Fitting a helical minibinder to a ParB family protein

How do you cover a greasy patch that is ringed with negative charge? This site on a bacterial ParB/RepB/Spo0J family partition protein sets leucines and isoleucines among glutamates and aspartates, so a binder meets groups that prefer burial right beside groups that prefer water.

The target sequence is: DDEETAVVALIENIQRENLSVVEEAEAYKKLLEIGDTTQSELAKSLGKSQSFIANKLRLLKLAPKVLLRLRAGKITERHARAVLSLSDSEQEALIEQVIAQKLNVKQTEDRVRQKTGPEKVKAQNLRFEQDVTQARDEVGKSIQAIQQTGLHVEHKDKDHEDYYEIKIRIYKR

The starting binder, 63 residues long, is: SLKRDLRRVERNFKKAFKFIKKTSKSKKHSKSQYIRAFIAAYFNYRKQVRKIIKKYEELKAKQ

In silico complex, binder last:
Amino acid sequence: DDEETAVVALIENIQRENLSVVEEAEAYKKLLEIGDTTQSELAKSLGKSQSFIANKLRLLKLAPKVLLRLRAGKITERHARAVLSLSDSEQEALIEQVIAQKLNVKQTEDRVRQKTGPEKVKAQNLRFEQDVTQARDEVGKSIQAIQQTGLHVEHKDKDHEDYYEIKIRIYKR
Amino acid sequence: SLKRDLRRVERNFKKAFKFIKKTSKSKKHSKSQYIRAFIAAYFNYRKQVRKIIKKYEELKAKQ
């Protein structure tokens, strides 16, 4: 009874606070690591979409300096998400520009687009990105599992405008 | 010390986590309640860590 009251109070306390987006992502990652839930179950339990959880988790892949800026509130979550496609050094350089020049999210996205080149704009289409990423991950896991049996497997990936191509060779010897 | 204080808050989080896990099993609480309680305990733990770091930074600045 006292234990139940303490748990309820703890939950209510957290719901009233405006917590760091990095800390939120870290909590999700920790819960997933101990194996008690999946991303799908986590999303359902919190009343969020699976993409919401996935986007939060992707923030943890940012360069450490960028995470520090995000944690300190120097940039928004949207700024941070915009630079995820860049290398760590490119992320750090652009985020310092964002802070120094007070760039908004659109300006930040424009700068990222310049660094990634025009031919990759379609590949950044968010409409299907999550579904394709999940499919690629599933195929990759299957290839890895086959390799672990000792079979020689080669594969080639090609990212085309309208489709992603994977060619797999499993050698008999 | 900083090290001792950090160990203390980590132990408190581990206690809270064990309590939350025990409660969710014995009372058949929903998965959602378990997840929310864990997140809350983790957020509280991180909040305490930040307070400890700030405390020692302030002490160092006074020297």

The structures here are computed, not measured, so read every effect on binding as a prediction. At the start, the binder's second helix supplies most of the interface, with a little help from the first. Each round makes replacements in the reference, meaning the best design so far.

Round 1 tries T23→F and I39→L. What they do to predicted binding is strengthen it greatly. On the first helix, threonine only grazes target E3, while phenylalanine reaches the hydrophobic target V7. On the second, leucine keeps isoleucine's target partners, A27, Y28 and L46. The new nonpolar contact is a plausible cause, though leucine's different shape may also matter. This design becomes the reference.

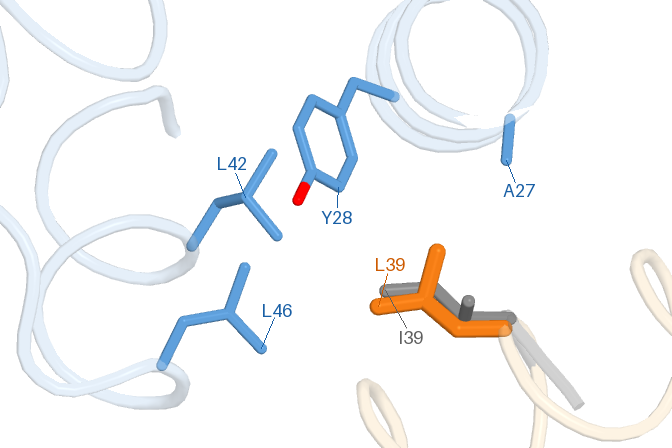
I39→L, with the old side chain gray, the new one orange, and target A27, Y28, L42 and L46 blue. These views use one predicted model apiece and draw its polar contacts as dashes; the text goes by what most predictions agree on, which may be fewer bonds.

In round 2, F17→M, K28→P and Y42→F make for a much worse predicted binder. Methionine loses the ring's contact with target I34. Position 42 still lies against target E26, A27 and K30 without its hydroxyl. Loop position 28 has no steady target contact either way, though proline could restrict the turn between the helices. The reference stays.

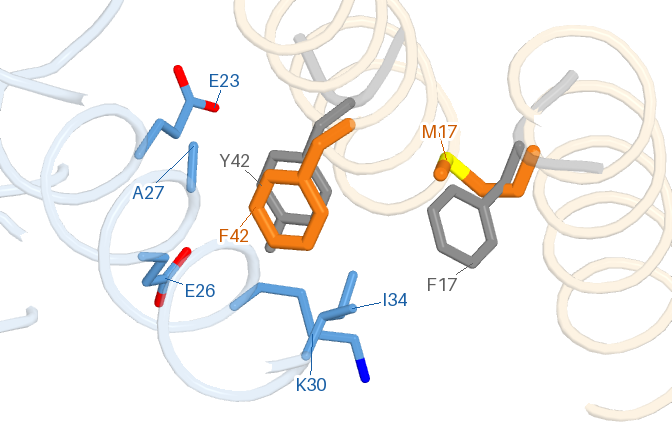
Y42→F and F17→M beside target E23, E26, A27, K30 and I34.

Applied in round 3, H29→N and I35→Y are predicted to be highly detrimental. In the reference, loop residue H29 touches target E4, and I35 nestles among target L31, T37, E41, L42 and S45. Tyrosine may be too bulky for that space, but the variant cannot be placed reliably, so its contacts are unknown. Neither replacement is kept.

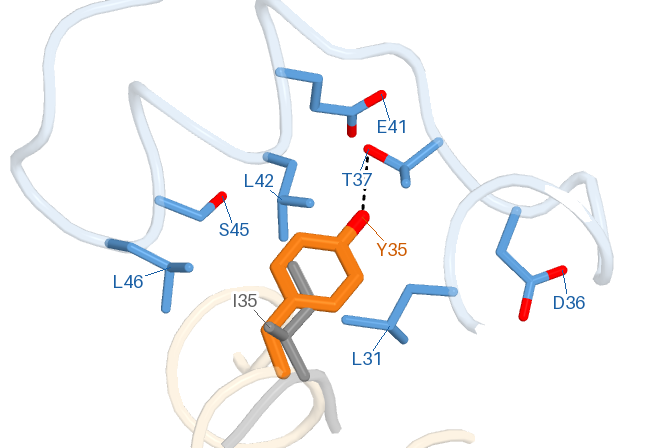
I35→Y among target L31, T37, E41, L42 and S45.

If I had to sum up the prediction for round 4's F38→N and F43→R, it'd be much worse. F38 covers target K30, L31 and I34, while F43 covers target I14, L19, E24 and A27. Polar groups probably suit these largely nonpolar surfaces poorly, although no trustworthy arrangement emerges to show it. The reference holds.

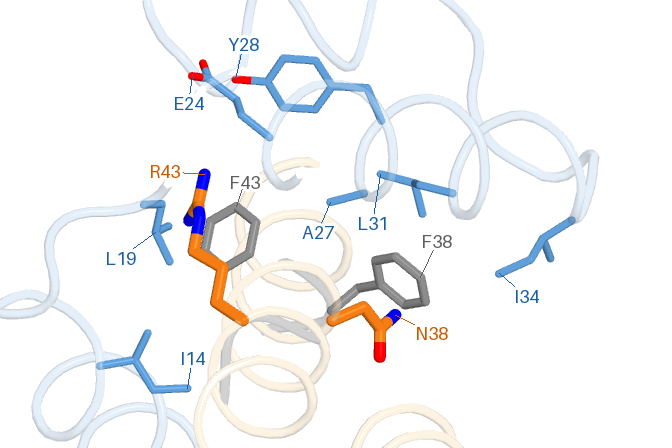
F43→R and F38→N, laid onto the earlier design's pose, near target I14, L19, L31 and I34.

Introducing H29→L and Y34→L in round 5 is expected to lower binding. Y34 does two jobs, resting on target L31 and hydrogen bonding to target D36, and leucine does neither. In the loop, L29 gives up target E4 for a glancing touch on target V7. Both are dropped.

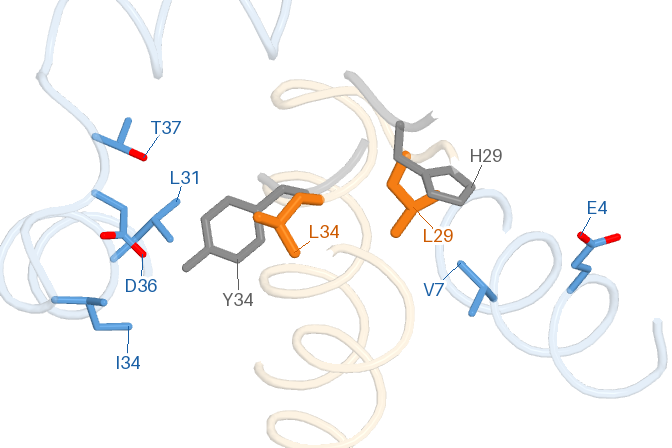
Y34→L and H29→L with target E4, V7, L31 and D36.

Round 6 brings F23→Y and F38→A. What they do to modelled binding is weaken it sharply, leaving the binder's placement uncertain. Alanine removes the ring that covers target K30, L31 and I34, while tyrosine adds a hydroxyl to the ring facing target V7. I suspect the missing ring, though this pair cannot establish that. The reference is unchanged.

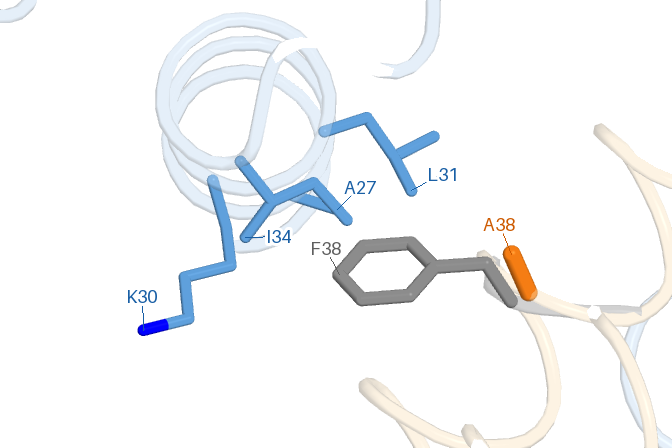
F38→A facing target A27, K30, L31 and I34.

In round 7, K14→L, F19→V, S32→D and F43→A make for a better predicted binder. L14, like the lysine, makes no steady target contact. V19 keeps target E3 and adds target V7, and D32 preserves a hydrogen bond to target S45. A43 trades the ring's broad footprint for target E17 and L19, while binder A37 now meets target I11. Smaller side chains may let the helices settle differently. All four enter the reference.

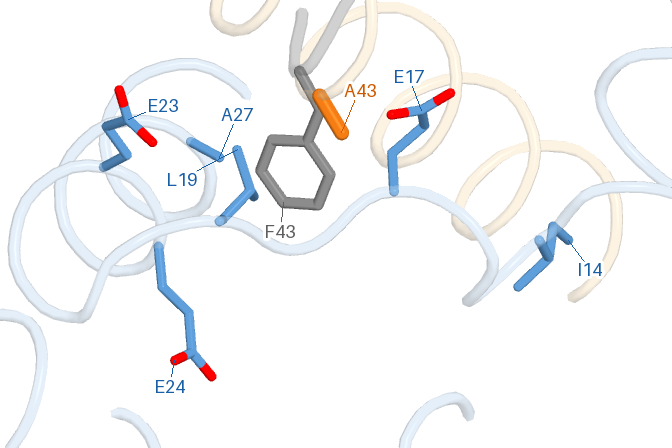
F43→A near target I14, E17, L19, E24 and A27.

Applied in round 8, I35→T and R46→M are predicted to be very harmful. Threonine hydrogen bonds to target S45 and touches target L46, but abandons target L31, T37, E41 and L42. Methionine stays against target E23 without arginine's salt bridge. A new hydrogen bond may be poor payment for the hydrophobic burial lost at position 35. Neither goes forward.

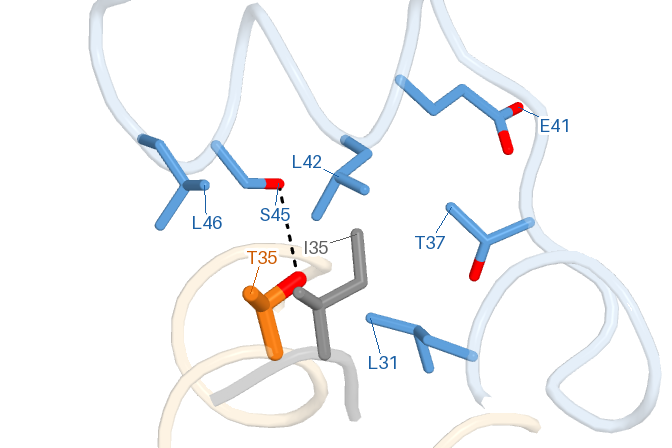
I35→T among target L31, L42, S45 and L46.

Round 9 combines K28→S, Y34→W, R36→L and R46→E, and in brief, the forecast is much worse. The original residues all make polar links to the target: K28 and R46 form salt bridges with its E4 and E23, while Y34 and R36 hydrogen bond to its D36 and the backbone of its S45. Glutamate at 46 might also repel target E23, but without a dependable model of the complex, that remains a guess. All four are discarded.

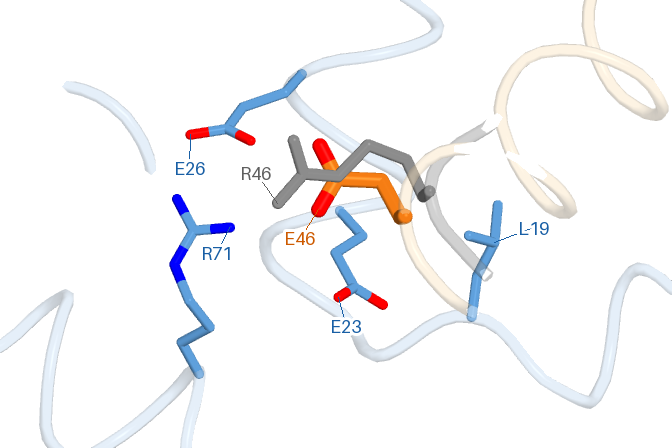
R46→E with target L19, E23, E26 and R71.

Introducing A40→G and R46→A in round 10 is expected to raise binding. Glycine only brushes target I14, where alanine rests on target L10 and I14. A46 still touches target E23, losing the salt bridge but also removing a positive charge near target R71. Relief of that repulsion may help, though the uncharged methionine did not rescue round 8. Binder F13 also gains contact with target K30. Both replacements join the reference.

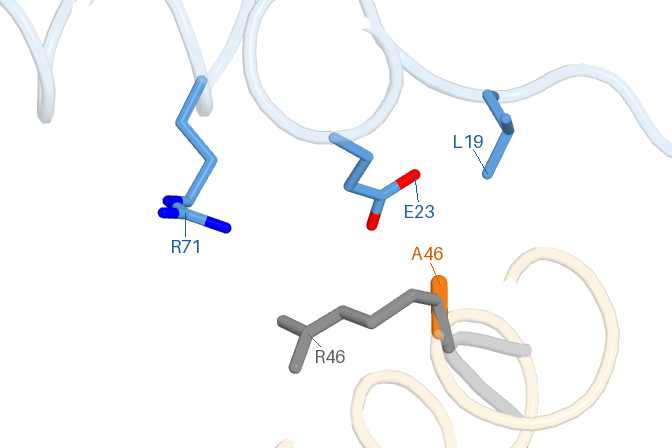
R46→A beside target L19, E23 and R71.

Round 11 tests F17→V and K22→R. What they do to predicted binding is leave it about as is. Valine hardly reaches target I34, and arginine loses lysine's salt bridge to target E3. The thinner contacts do not explain the even result, and the reference stays.

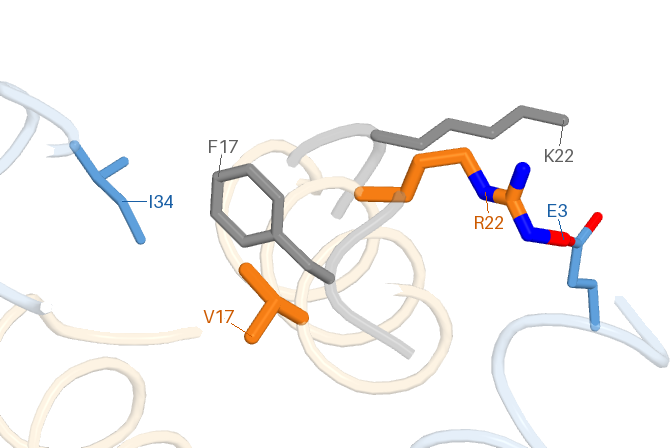
K22→R and F17→V with target E3 and I34.

In round 12, Y34→F and A41→R make for a worse binder in the model. Phenylalanine still meets target L31 but lacks the hydroxyl that bonds to target D36. Position 41 swaps a faint touch on target L10 for one on target I14, and binder F38 loses target I34. Either the missing hydroxyl or arginine's bulk could be responsible. Neither is adopted.

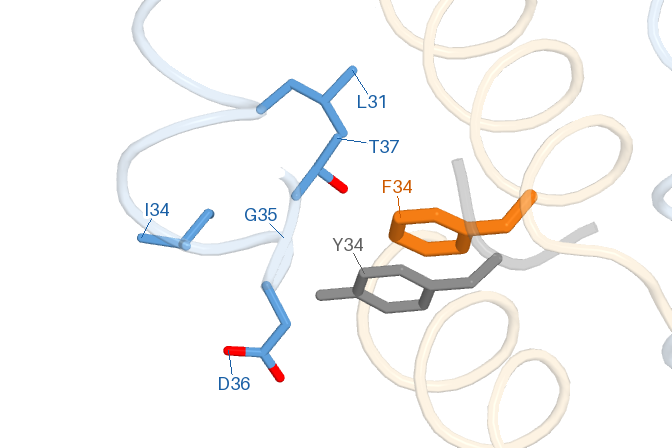
Y34→F near target L31, G35 and D36.

Applied in round 13, V19→Y, F23→W and D32→L are predicted to be detrimental. Tyrosine makes less contact with target V7 than the smaller valine, although tryptophan spans target E4 and V7. Leucine touches target S45 but cannot hydrogen bond through its side chain. Crowding on the first helix or the lost bond may account for the decline. The reference holds.

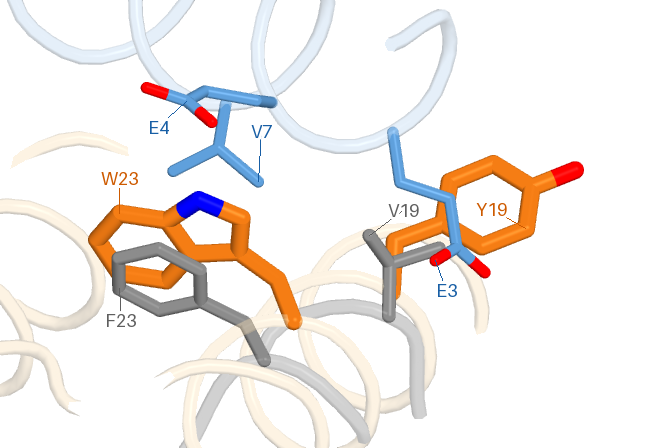
F23→W and V19→Y facing target E3, E4 and V7.

If I had to sum up the prediction for round 14's K22→R, F23→V and S26→R in a word, it'd be better. R22 keeps the salt bridge to target E3, and R26 pairs with target D1 and E3, where serine had no steady partner. V23 retains target V7 and adds target E3 and E4, while binder K27 gains a salt bridge to that E4. A smaller side chain may let these positive charges approach the target's acidic tip. The gain comes despite binder Y34 losing its bond to target D36. All three enter the reference.

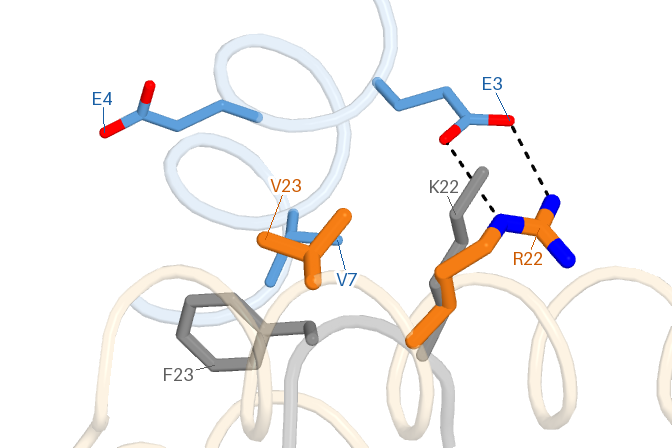
F23→V and K22→R facing target E3, E4 and V7.

Introducing F13→W, F17→Y, V23→F and A43→Q in round 15 is expected to lower binding steeply. W13 and Y17 keep target K30 and I34, respectively, and Q43 adds a hydrogen bond to the backbone of target E17. However, F23 loses target E3, and binder K27 parts from target E4. That fits the idea that bulk at 23 holds the charges apart, though the other replacements may contribute. None is kept.

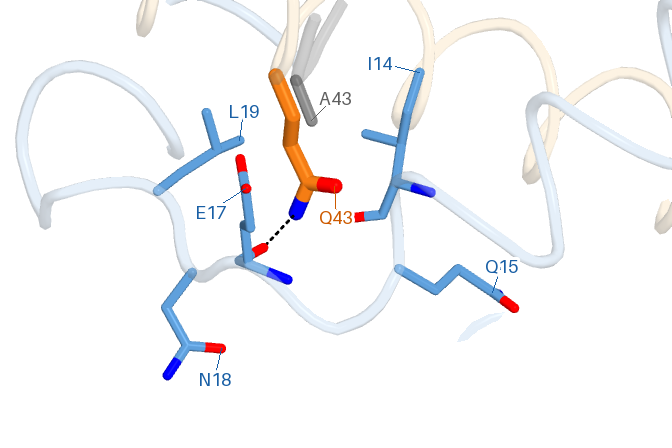
A43→Q beside target I14, Q15, E17, N18 and L19.

Round 16 tries I20→R, R36→K and F38→T. What they do to computed binding is weaken it severely. R20 loses isoleucine's contact with target L10, and K36 only skims target I11, which arginine lies against. T38 keeps target L31 but no longer covers target K30 and I34. Each gives up nonpolar contact, a likely source of the damage. The reference stays.

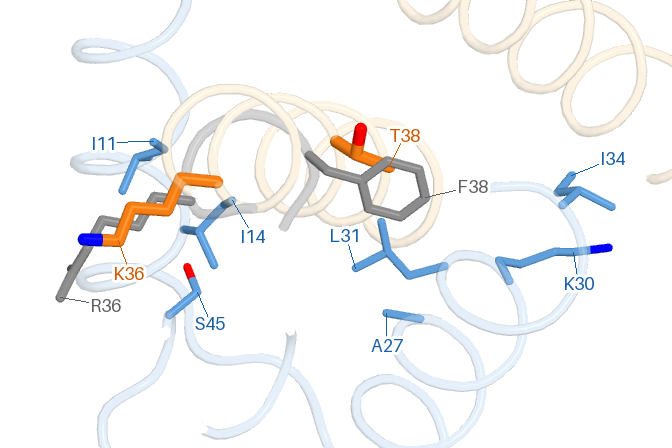
F38→T and R36→K with target I11, K30, L31, I34 and S45.

In round 17, H29→L, R36→H and Q48→V make for an essentially unchanged predicted binder. Position 29 remains at the fringe near target V7, histidine takes over arginine's contact with target I11, and position 48 has no steady partner before or after. Little changes at the interface, and the reference is retained.

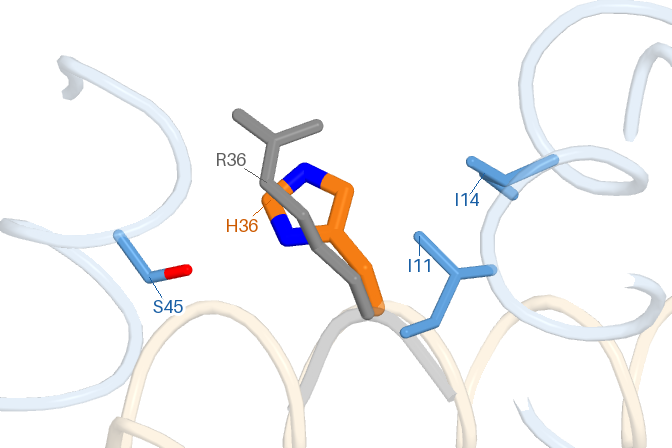
R36→H near target I11, I14 and S45.

The best design overall comes from round 14. It has a confidently modelled interface and is predicted to bind far better than the start. It carries K14→L, F19→V, K22→R, T23→V, S26→R, S32→D, I39→L, A40→G, F43→A and R46→A.

Its sequence is: SLKRDLRRVERNFLKAFKVIKRVSKRKKHSKDQYIRAFLGAYANYAKQVRKIIKKYEELKAKQ

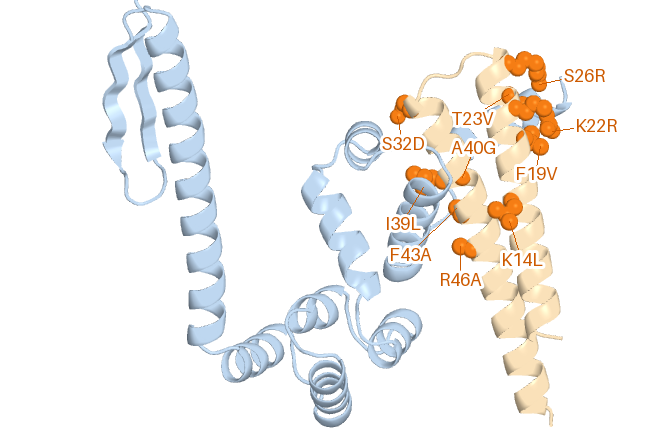
The final complex, with the target pale blue, the binder pale orange and side chains that differ from the start as orange spheres.

The predictions favor a hydrophobic center on the binder's second helix: I35 against target L31 and L42, F38 over target K30, L31 and I34, and L39 against target I14 and Y28. Beside it, they favor hydrogen bonding groups, with tyrosine at 34 facing the target's G35 and D36 loop, and serine or aspartate at 32 facing target S45. Alanine suffices at 43 and 46, while R50 pairs with target E23. On the first helix, they favor compact nonpolar residues at 19, 20 and 23, with positive charges at 22, 26 and 27 for target D1, E3 and E4.

Because the replacements come in groups, these preferences are inferences. The predictions argue against shrinking F38 or making it polar, putting a polar or bulky residue at 35, replacing Y34, and crowding large rings against the target's acidic tip.